# Tuning a helical minibinder against a Moraxella DUF2004 protein

The target is a DUF2004 domain-containing protein from Moraxella: MTTHSYFGELNFDDLCVWENAINIPQINENPIEILLWVDDENTKPTAEFLDKSAKHFQNIEKLHQKAVIELVNYLNGDDYFVNYHIDEIDEYDLPALTALIDNDNLTNENFVQLLKLQSVSSWYGEHCQIVMDYMIDPEQSDQILAVKFYLDGNFNEVSWES

The starting design is a 68-residue minibinder: MVEPSRRTMKKLVRLVREYRAEGVSDEEIARRLAEAAEEAANSRRHPEARESILAAYGRIIAWLERRR

Predicted starting complex, target first:
């Protein structure tokens, strides 16, 4: 394989074979990392994987809209992630969360609006997947809600990581 | 079969890059990661993550050793 039209040349010195950052201010005022990963140096990504990953990376807003819905669904089923951050409010400086609490506006929908997309990773391997990592404030909390999609863009699951 | 922690995978790949930039061989990096794995997996905050953290260390160590 020569170079890919979107990714250019991949680098197999380690398992993260390509990375960049994009700016989508309406999703996150800070740059969002975009990354390609492989499980094994001996298994090179197929053209199909690269083409689909490139389409997703050029259309992150679409995945984000789905992810917001699924984050709300996740919290409606199990809101311990929200309660964890409330319980840690004295140790974390989270003024946006404090404001929701103080104004009696804390809902799962409003909590999800505080989450910022940090990265979108496309993983090549036996089971390809796209992982979107959401955090309330990476400088204060190291807790991640990961929204996972199959390579075709269909939702798989949300998981609390870290 | 426990899936490797992706957060740990990301941290370890970046650590490998730092060690390589300092001139540390992949063999020595694998040795250091093997020594660090148990302490990293013994997180008191999320003890249920132990196996996925160990799986991530194992994946990166195996990759470093096979690349040779």
């Amino acid at each position: 394989m020569t170079t890919h039209s979107y990714f250019g040349e991949l680098n197999f010195d380690d398992l993260c074979v390509w990375e960049n950052a994009i700016n989508i201010p309406q999703i996150n005022e800070n740059p969002i990392e975009i990354l390609l990963w492989v499980d094994d140096e001996n298994t090179k990504p197929t053209a199909e994987f690269l083409d689909k990953s490139a389409k997703h990376f050029q259309n992150i807003e679409k995945l984000h809209q789905k992810a917001v819905i699924e984050l709300v669904n996740y919290l409606n089923g199990d809101d311990y992630f929200v309660n964890y951050h409330i319980d840690e409010i004295d140790e974390y400086d989270l003024p946006a969360l404090t404001a929701l609490i103080d104004n009696d506006n804390l809902t799962n929908e409003n909590f999800v609006q505080l989450l910022k997309l940090q990265s979108v990773s496309s993983w090549y391997g036996e089971h390809c997947q796209i992982v979107m990592d959401y955090m309330i404030d990476p400088e204060q909390s190291d807790q991640i809600l990961a929204v996972k999609f199959y390579l075709d863009g269909n939702f798989n699951e949300v998981s609390w990581e870290s | 079969m426990v899936e490797p922690s992706r957060r740990t995978m990301k941290k370890l790949v970046r650590l490998v890059r730092e060690y390589r930039a300092e001139g540390v061989s992949d063999e020595e990096i694998a040795r250091r990661l093997a020594e660090a794995a148990e302490e990293a997996a013994n997180s008191r905050r999320h003890p249920e993550a132990r196996e996925s953290i160990l799986a991530a260390y194992g994946r990166i160590i195996a990759w470093l050793e096979r690349r040779r």

The site centres on target strands that expose L35, W37, W123, V131, M135 and I144. Around this hydrophobic surface lie many acidic target residues, including D13, D14, E19, E33, D39, E41 and D142, and the chain shown ends in W160, E161 and S162.

The binder lays helix 1 across the strands, presenting R6, R7, K10, V13, R14 and R17. Its loop residues R45 and H46 reach target Y84 and Q143, while R59, W63 and R67 on helix 3 meet the target's acidic loops. All structures and changes in binding described here are computed, not measured.

## Round 1: R45L+R59Y

Take R45L+R59Y first: it is predicted to hurt binding. In the binder's loop, R45 hydrogen-bonds to target Y84, whereas leucine finds no lasting partner. On helix 3, tyrosine packs against target L15 and D39 and bonds to the D39 backbone, but gives up the salt bridge that R59 makes with D39. Either lost polar interaction could account for the decline. The starting design remains the current lead.

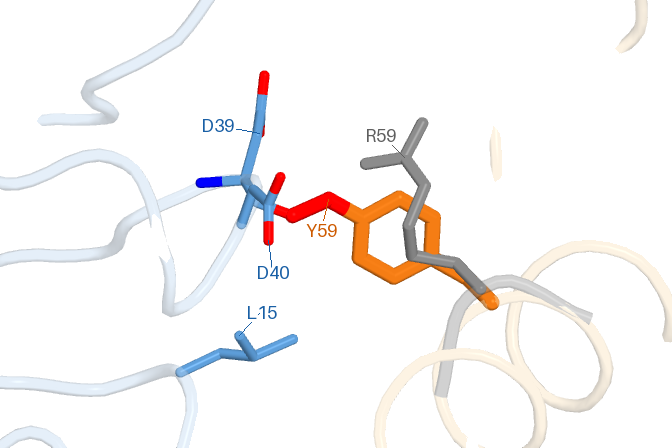
R59Y beside target L15, D39 and D40, with the old side chain in gray, the new one in orange and target residues in blue. In every panel, a dashed line is a polar contact in that particular model; the discussion ignores those that don't recur across predictions.

## Round 2: R7Y+I61G

For R7Y+I61G, predicted affinity improves on the current lead. R7, on helix 1, lies against target D142, I144 and S162 and bonds to the D142 backbone. Tyrosine keeps only the I144 contact, a reasonable match for an aromatic ring. Position 61 on helix 3 has no stable target contact before or after, although binder R67 gains a salt bridge to target E41.

The contacts do not clearly explain the gain, and neither substitution can be credited alone. Both are carried forward.

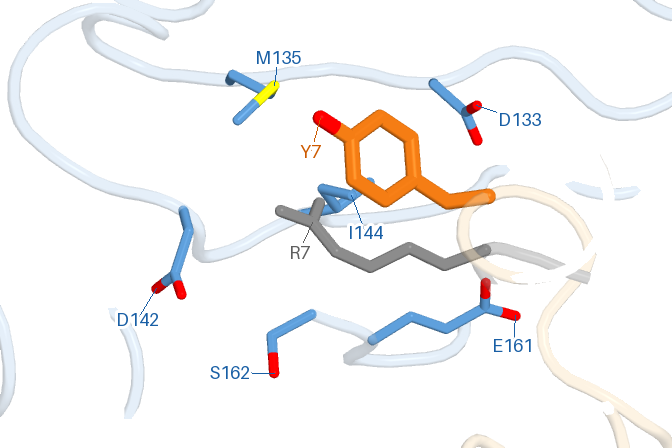
R7Y with target M135, D142, I144 and S162 among its neighbours.

## Round 3: E3Q+I60K

The modelled affinity of E3Q+I60K comes out far behind the current lead. Binder E3, in the N-terminal loop, only grazes target Q129 and K148, and I60 on helix 3 just brushes target L15. The variant cannot be placed reliably on the target, so there are no new contacts to read. A charge at position 60 may disturb hydrophobic packing, but that is conjecture. The pair is dropped.

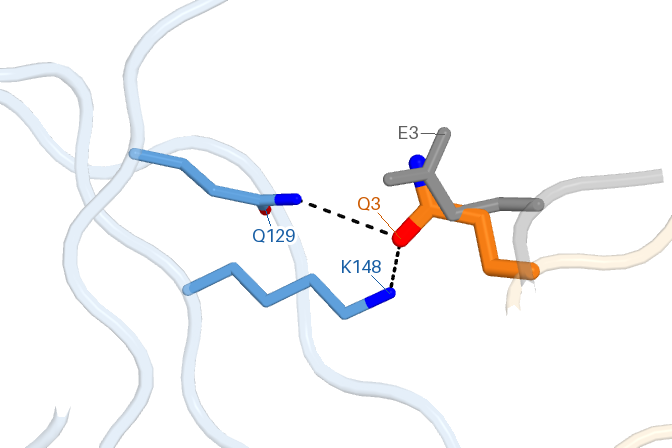
E3Q shown with target Q129 and K148.

## Round 4: R17H

Consider R17H, which is expected to weaken binding. From helix 1, arginine forms salt bridges with target D14 and E19 and a hydrogen bond to the C16 backbone. Histidine touches and bonds to D14 alone. Being shorter and mostly neutral, it probably serves this acidic patch less well, and R17 stays.

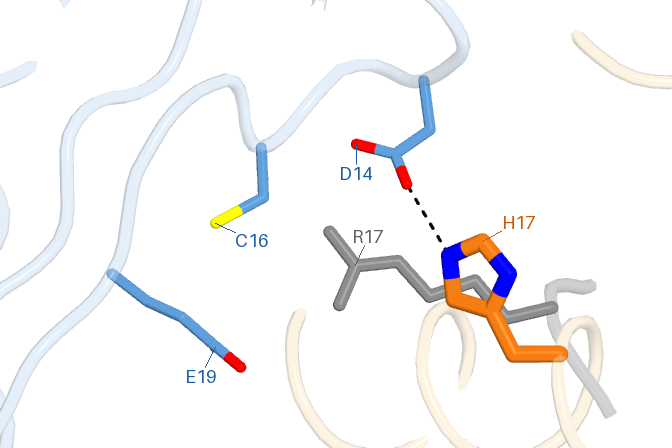
R17H next to target D14, C16 and E19.

## Round 5: E3F+W63R

The prediction for E3F+W63R is a gain in affinity over the current lead. Where binder E3 made only glancing contact, phenylalanine rests on target W123, and neighbouring binder P4 joins it there. On helix 3, W63 packed against target D14 and L15 and hydrogen-bonded to E41. Arginine keeps the L15 contact, forms a salt bridge with E41 and bonds to the backbone of target F12 and D13.

Each change looks chemically apt, a ring against a ring and a cation among acids, though their shares of the gain are unresolved. Both enter the current lead.

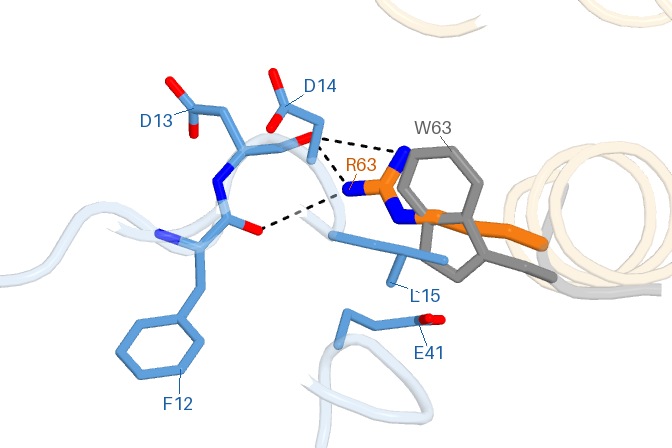
W63R among target F12, D13, D14, L15 and E41.

## Round 6: R17Y

Set against the current lead, R17Y falls far behind in computed affinity. The salt bridge from binder R17 to target D14 becomes a hydrogen bond from a neutral side chain. Together with the histidine result, this suggests that the patch favors arginine's charge and flexible reach, and that a hydrogen bond alone is a poor replacement. R17 is kept.

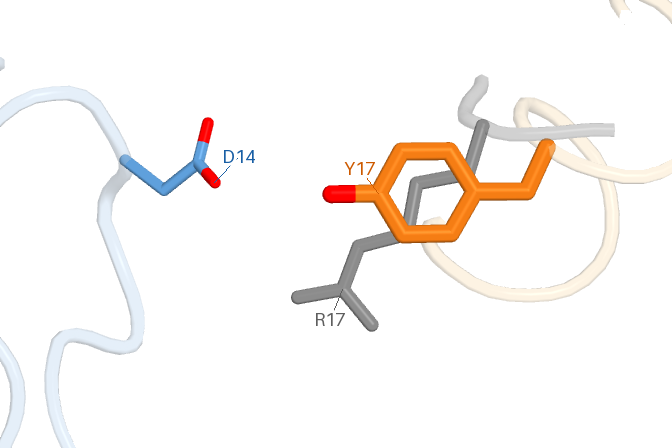
R17Y beside target D14.

## Round 7: R6A+E48P

Turning to R6A+E48P, predicted binding is essentially unchanged. On helix 1, R6 lies across target W37, S121, W123 and V131 and forms salt bridges with D133 and E161, but it also sits near the like charge of target K148. Alanine scarcely reaches this surface. Position 48 on helix 3 only skims target W160 as either residue.

Unless proline is compensating, the arginine seems to contribute little overall, perhaps because repulsion and the cost of burying its charge offset the salt bridges. Neither substitution is retained.

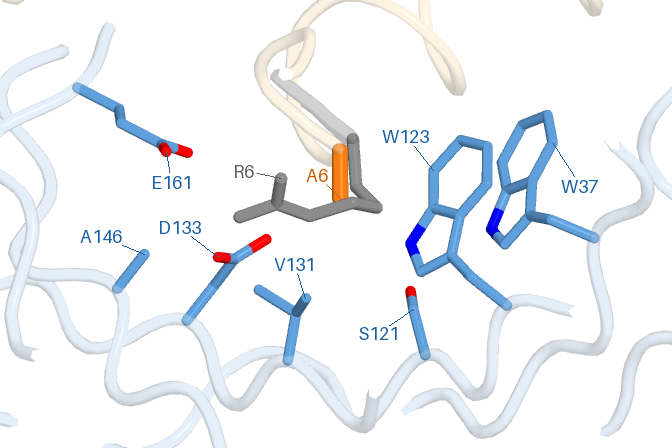
R6A facing target W37, S121, W123, V131, D133 and E161.

## Round 8: F3L

With F3L, predicted affinity declines sharply from the current lead. Leucine holds no stable contact where the phenylalanine met target W123, and binder P4 loses its hold on that ring too. Hydrophobicity alone appears insufficient in this loop: the broad aromatic face probably anchors the binder's N-terminus. F3 stays.

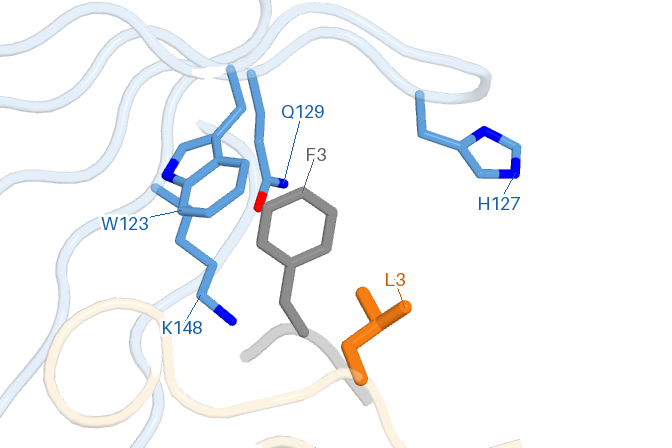
F3L near target W123, H127, Q129 and K148.

## Round 9: V13W+R59Q

The V13W+R59Q variant trails the current lead by a wide margin in modelled affinity. On helix 1, V13 rests against target D14, while tryptophan adds a hydrogen bond there and reaches target L15 and W37. On helix 3, glutamine hydrogen-bonds to target D39 but loses R59's salt bridge to it and the packing against L15.

The binder also shifts, and its F3 and P4 come off target W123. The bulky indole may force that move, although the lost charge could matter as well. Both substitutions are discarded.

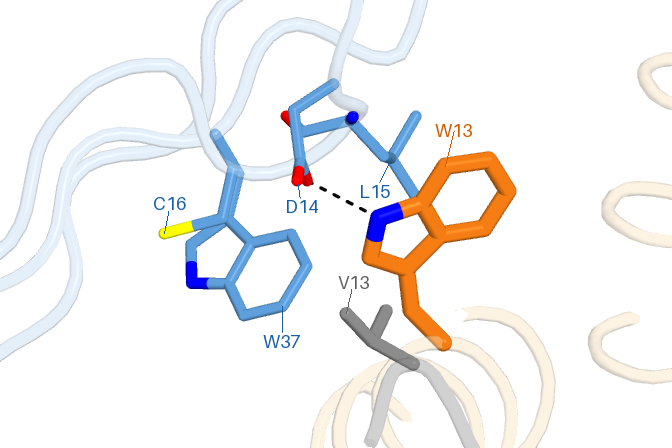
V13W with target D14, L15, C16 and W37.

## Round 10: R6L

Now take R6L, which is predicted to help binding. Leucine preserves the packing of helix 1 against target W37, W123 and V131, while shedding both the salt bridges to D133 and E161 and the like charge near K148. Nearby, binder F3, Y7 and K10 pick up contacts with target Q129, Q118 and L35, respectively.

The likely reading is that this spot rewards nonpolar bulk. Alanine removed the charge and the packing together, whereas leucine removes the charge and still covers the surface. R6L joins the current lead.

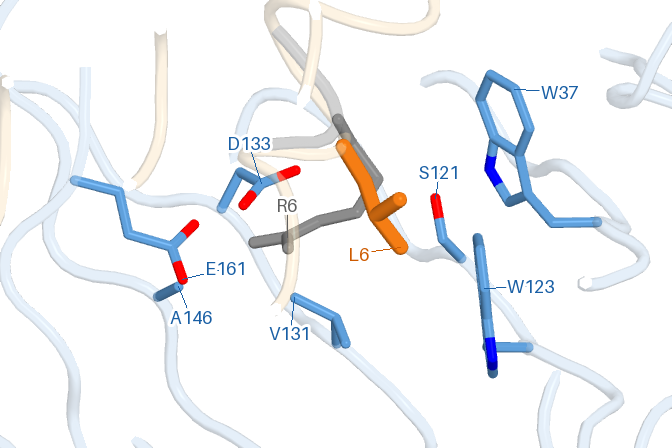
R6L with target W37, W123, V131, D133 and E161.

## Round 11: M9F

For M9F, the computed result is a steep drop in affinity. Binder M9, on helix 1, lies against target W37, and with phenylalanine no trustworthy bound arrangement emerges. A rigid ring may not fit where flexible methionine does, but there are no new contacts to confirm this. M9 is kept.

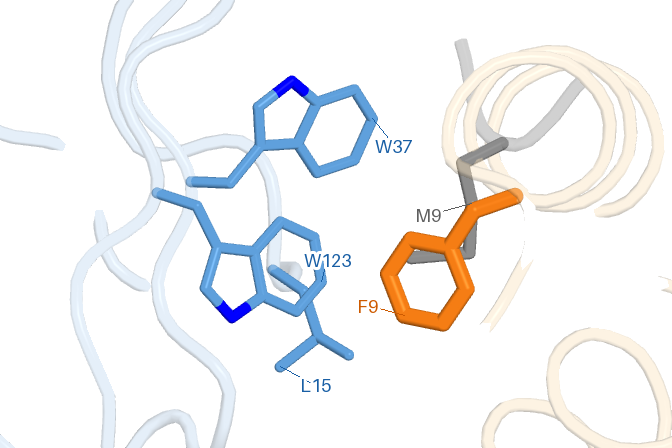
M9F shown with target L15, W37 and W123.

## Round 12: I53L

The predicted affinity of I53L comes out about even with the current lead. Either isomer packs from helix 3 against target S162. Binder A49 gains a backbone hydrogen bond to S162 as binder R44 lets go of it, so the interactions around the target's tail may simply trade off. I53 remains.

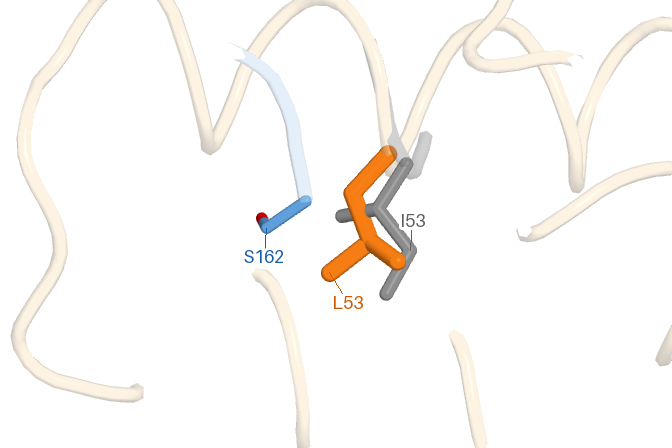
I53L beside target S162.

## Round 13: R44I

As for R44I, it makes no appreciable difference to modelled binding. In the binder's loop, R44 forms a salt bridge with target D142 and both touches and hydrogen-bonds to S162. Isoleucine keeps only the S162 packing. These polar links therefore seem dispensable, perhaps because water competes well for them. The substitution is not adopted.

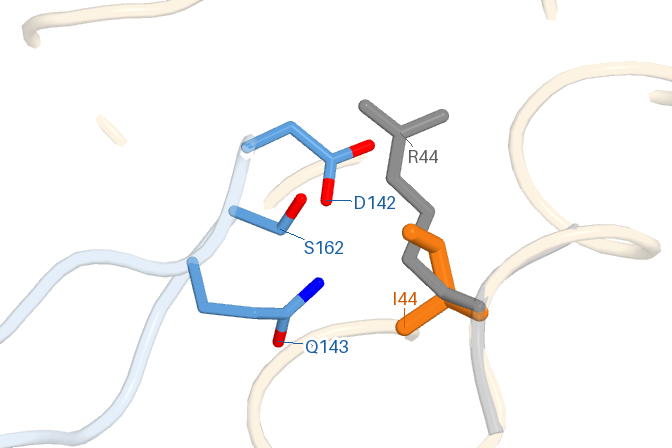
R44I near target D142, Q143 and S162.

## Round 14: S52T+I53L

Expected affinity for S52T+I53L shows no real departure from the current lead. On helix 3, threonine reproduces serine's packing against target E161 and its bond to the S162 backbone, and leucine again stands in for isoleucine against S162. These conservative changes preserve the local chemistry, and neither is carried forward.

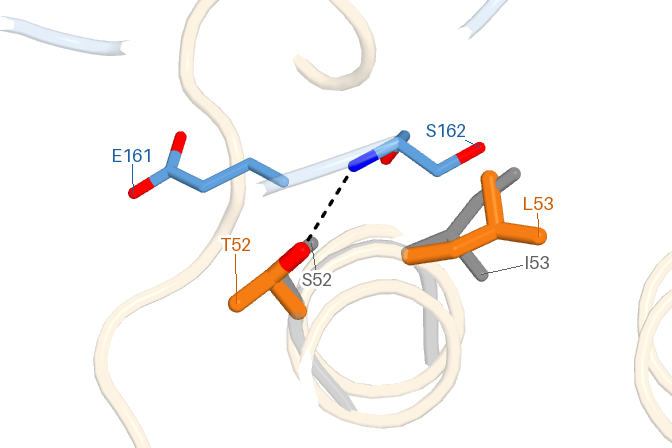
S52T+I53L alongside target E161 and S162.

## Round 15: L12A+V16A

In predicted affinity, L12A+V16A lands far behind the current lead. Neither helix 1 position makes a persistent target contact before or after, so direct interactions do not explain the loss. The larger side chains plausibly pack within the binder and hold its helices in register, and trimming them could loosen that support. Both original residues stay.

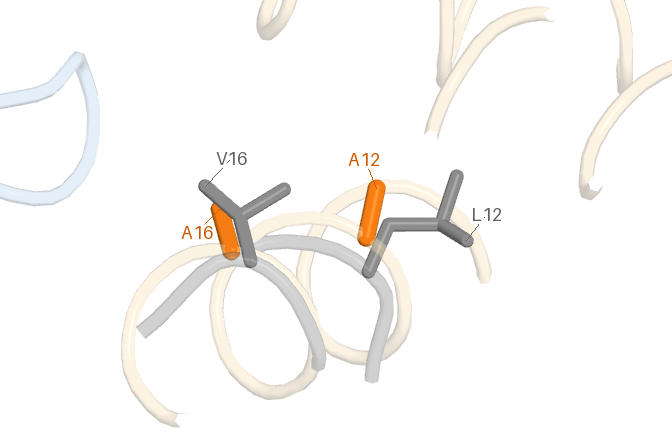
L12A+V16A in the binder, with no target residue close enough to be drawn.

## Round 16: T8S

Consider T8S, which leaves computed binding about where it was. Threonine and serine each hydrogen-bond from helix 1 to the backbone of target S162. Both carry a hydroxyl, and threonine's extra methyl apparently adds little. The current lead keeps T8.

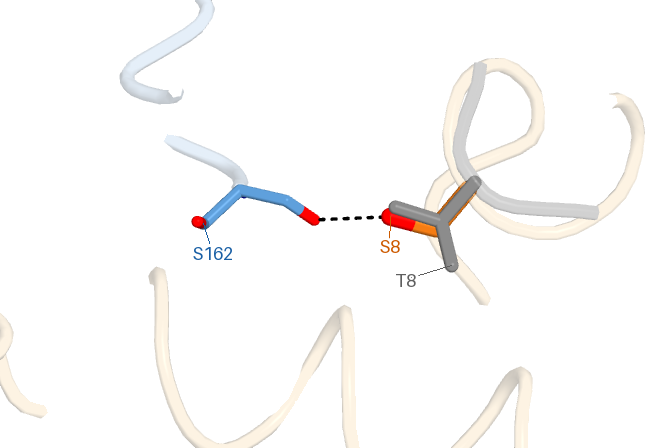
T8S next to target S162.

## Round 17: R44I+S52T

The affinity prediction for R44I+S52T is roughly level with the current lead. Isoleucine in the loop again touches target S162 while losing arginine's hydrogen bond to it and the salt bridge to D142. Threonine on helix 3 keeps serine's contacts with target E161 and S162. Combining these tolerated changes reveals no added benefit, and they are not retained.

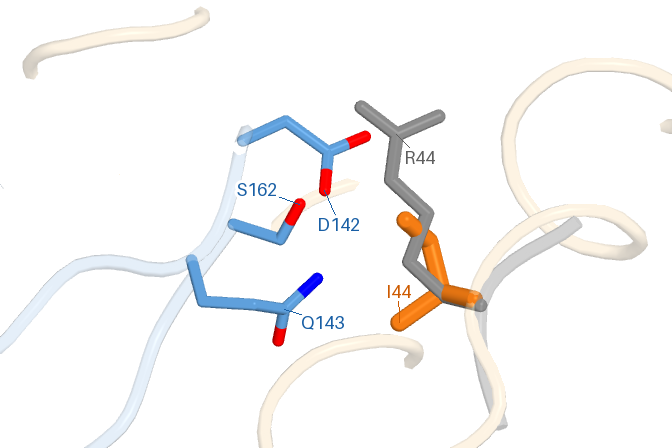
R44I with target D142, Q143 and S162.

## The resulting design

The best design overall comes from round 10 and carries E3F+R6L+R7Y+I61G+W63R. It is predicted to bind far better than the start, and its interface is modelled with confidence.

Its sequence is: MVFPSLYTMKKLVRLVREYRAEGVSDEEIARRLAEAAEEAANSRRHPEARESILAAYGRIGARLERRR

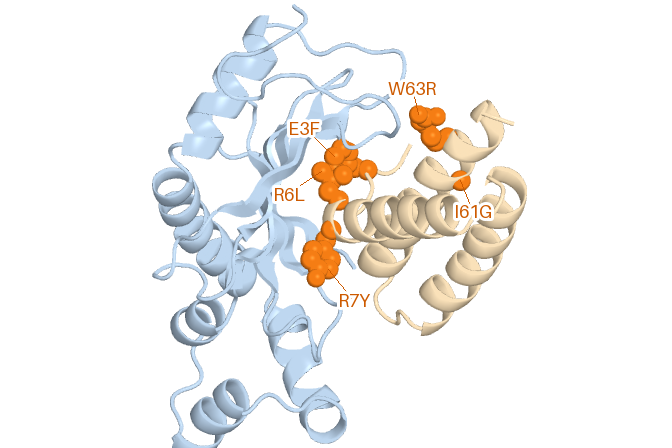
The whole final complex, with the target in pale blue, the binder in pale orange and side chains that differ from the start as orange spheres.

## What this target wants from a binder

The predictions favor a well-fitted hydrophobic centre over target W37, W123 and V131. That means an aromatic ring at binder position 3, leucine at 6 and methionine rather than phenylalanine at 9. Binder Y7, against target M135 and I144, and the compact V13 fit this picture, although both were varied only in pairs.

Around that centre, the models favor positive side chains facing the target's acids. The evidence is clearest for binder R17 against target D14 and E19. Binder R59 at target D39 and binder R63 at target E41 agree, again from paired changes. Near the target's tail, binder positions 8, 44, 52 and 53 tolerate the substitutions tried without gaining from them.

The predictions argue against neutral rings at 17, a smaller aliphatic residue at 3 and added bulk at 9, and they prefer position 6 filled without a charge. Less certainly, they also warn against tryptophan at 13, lysine at 60 and trimming L12 and V16, which may support the interface from within the binder.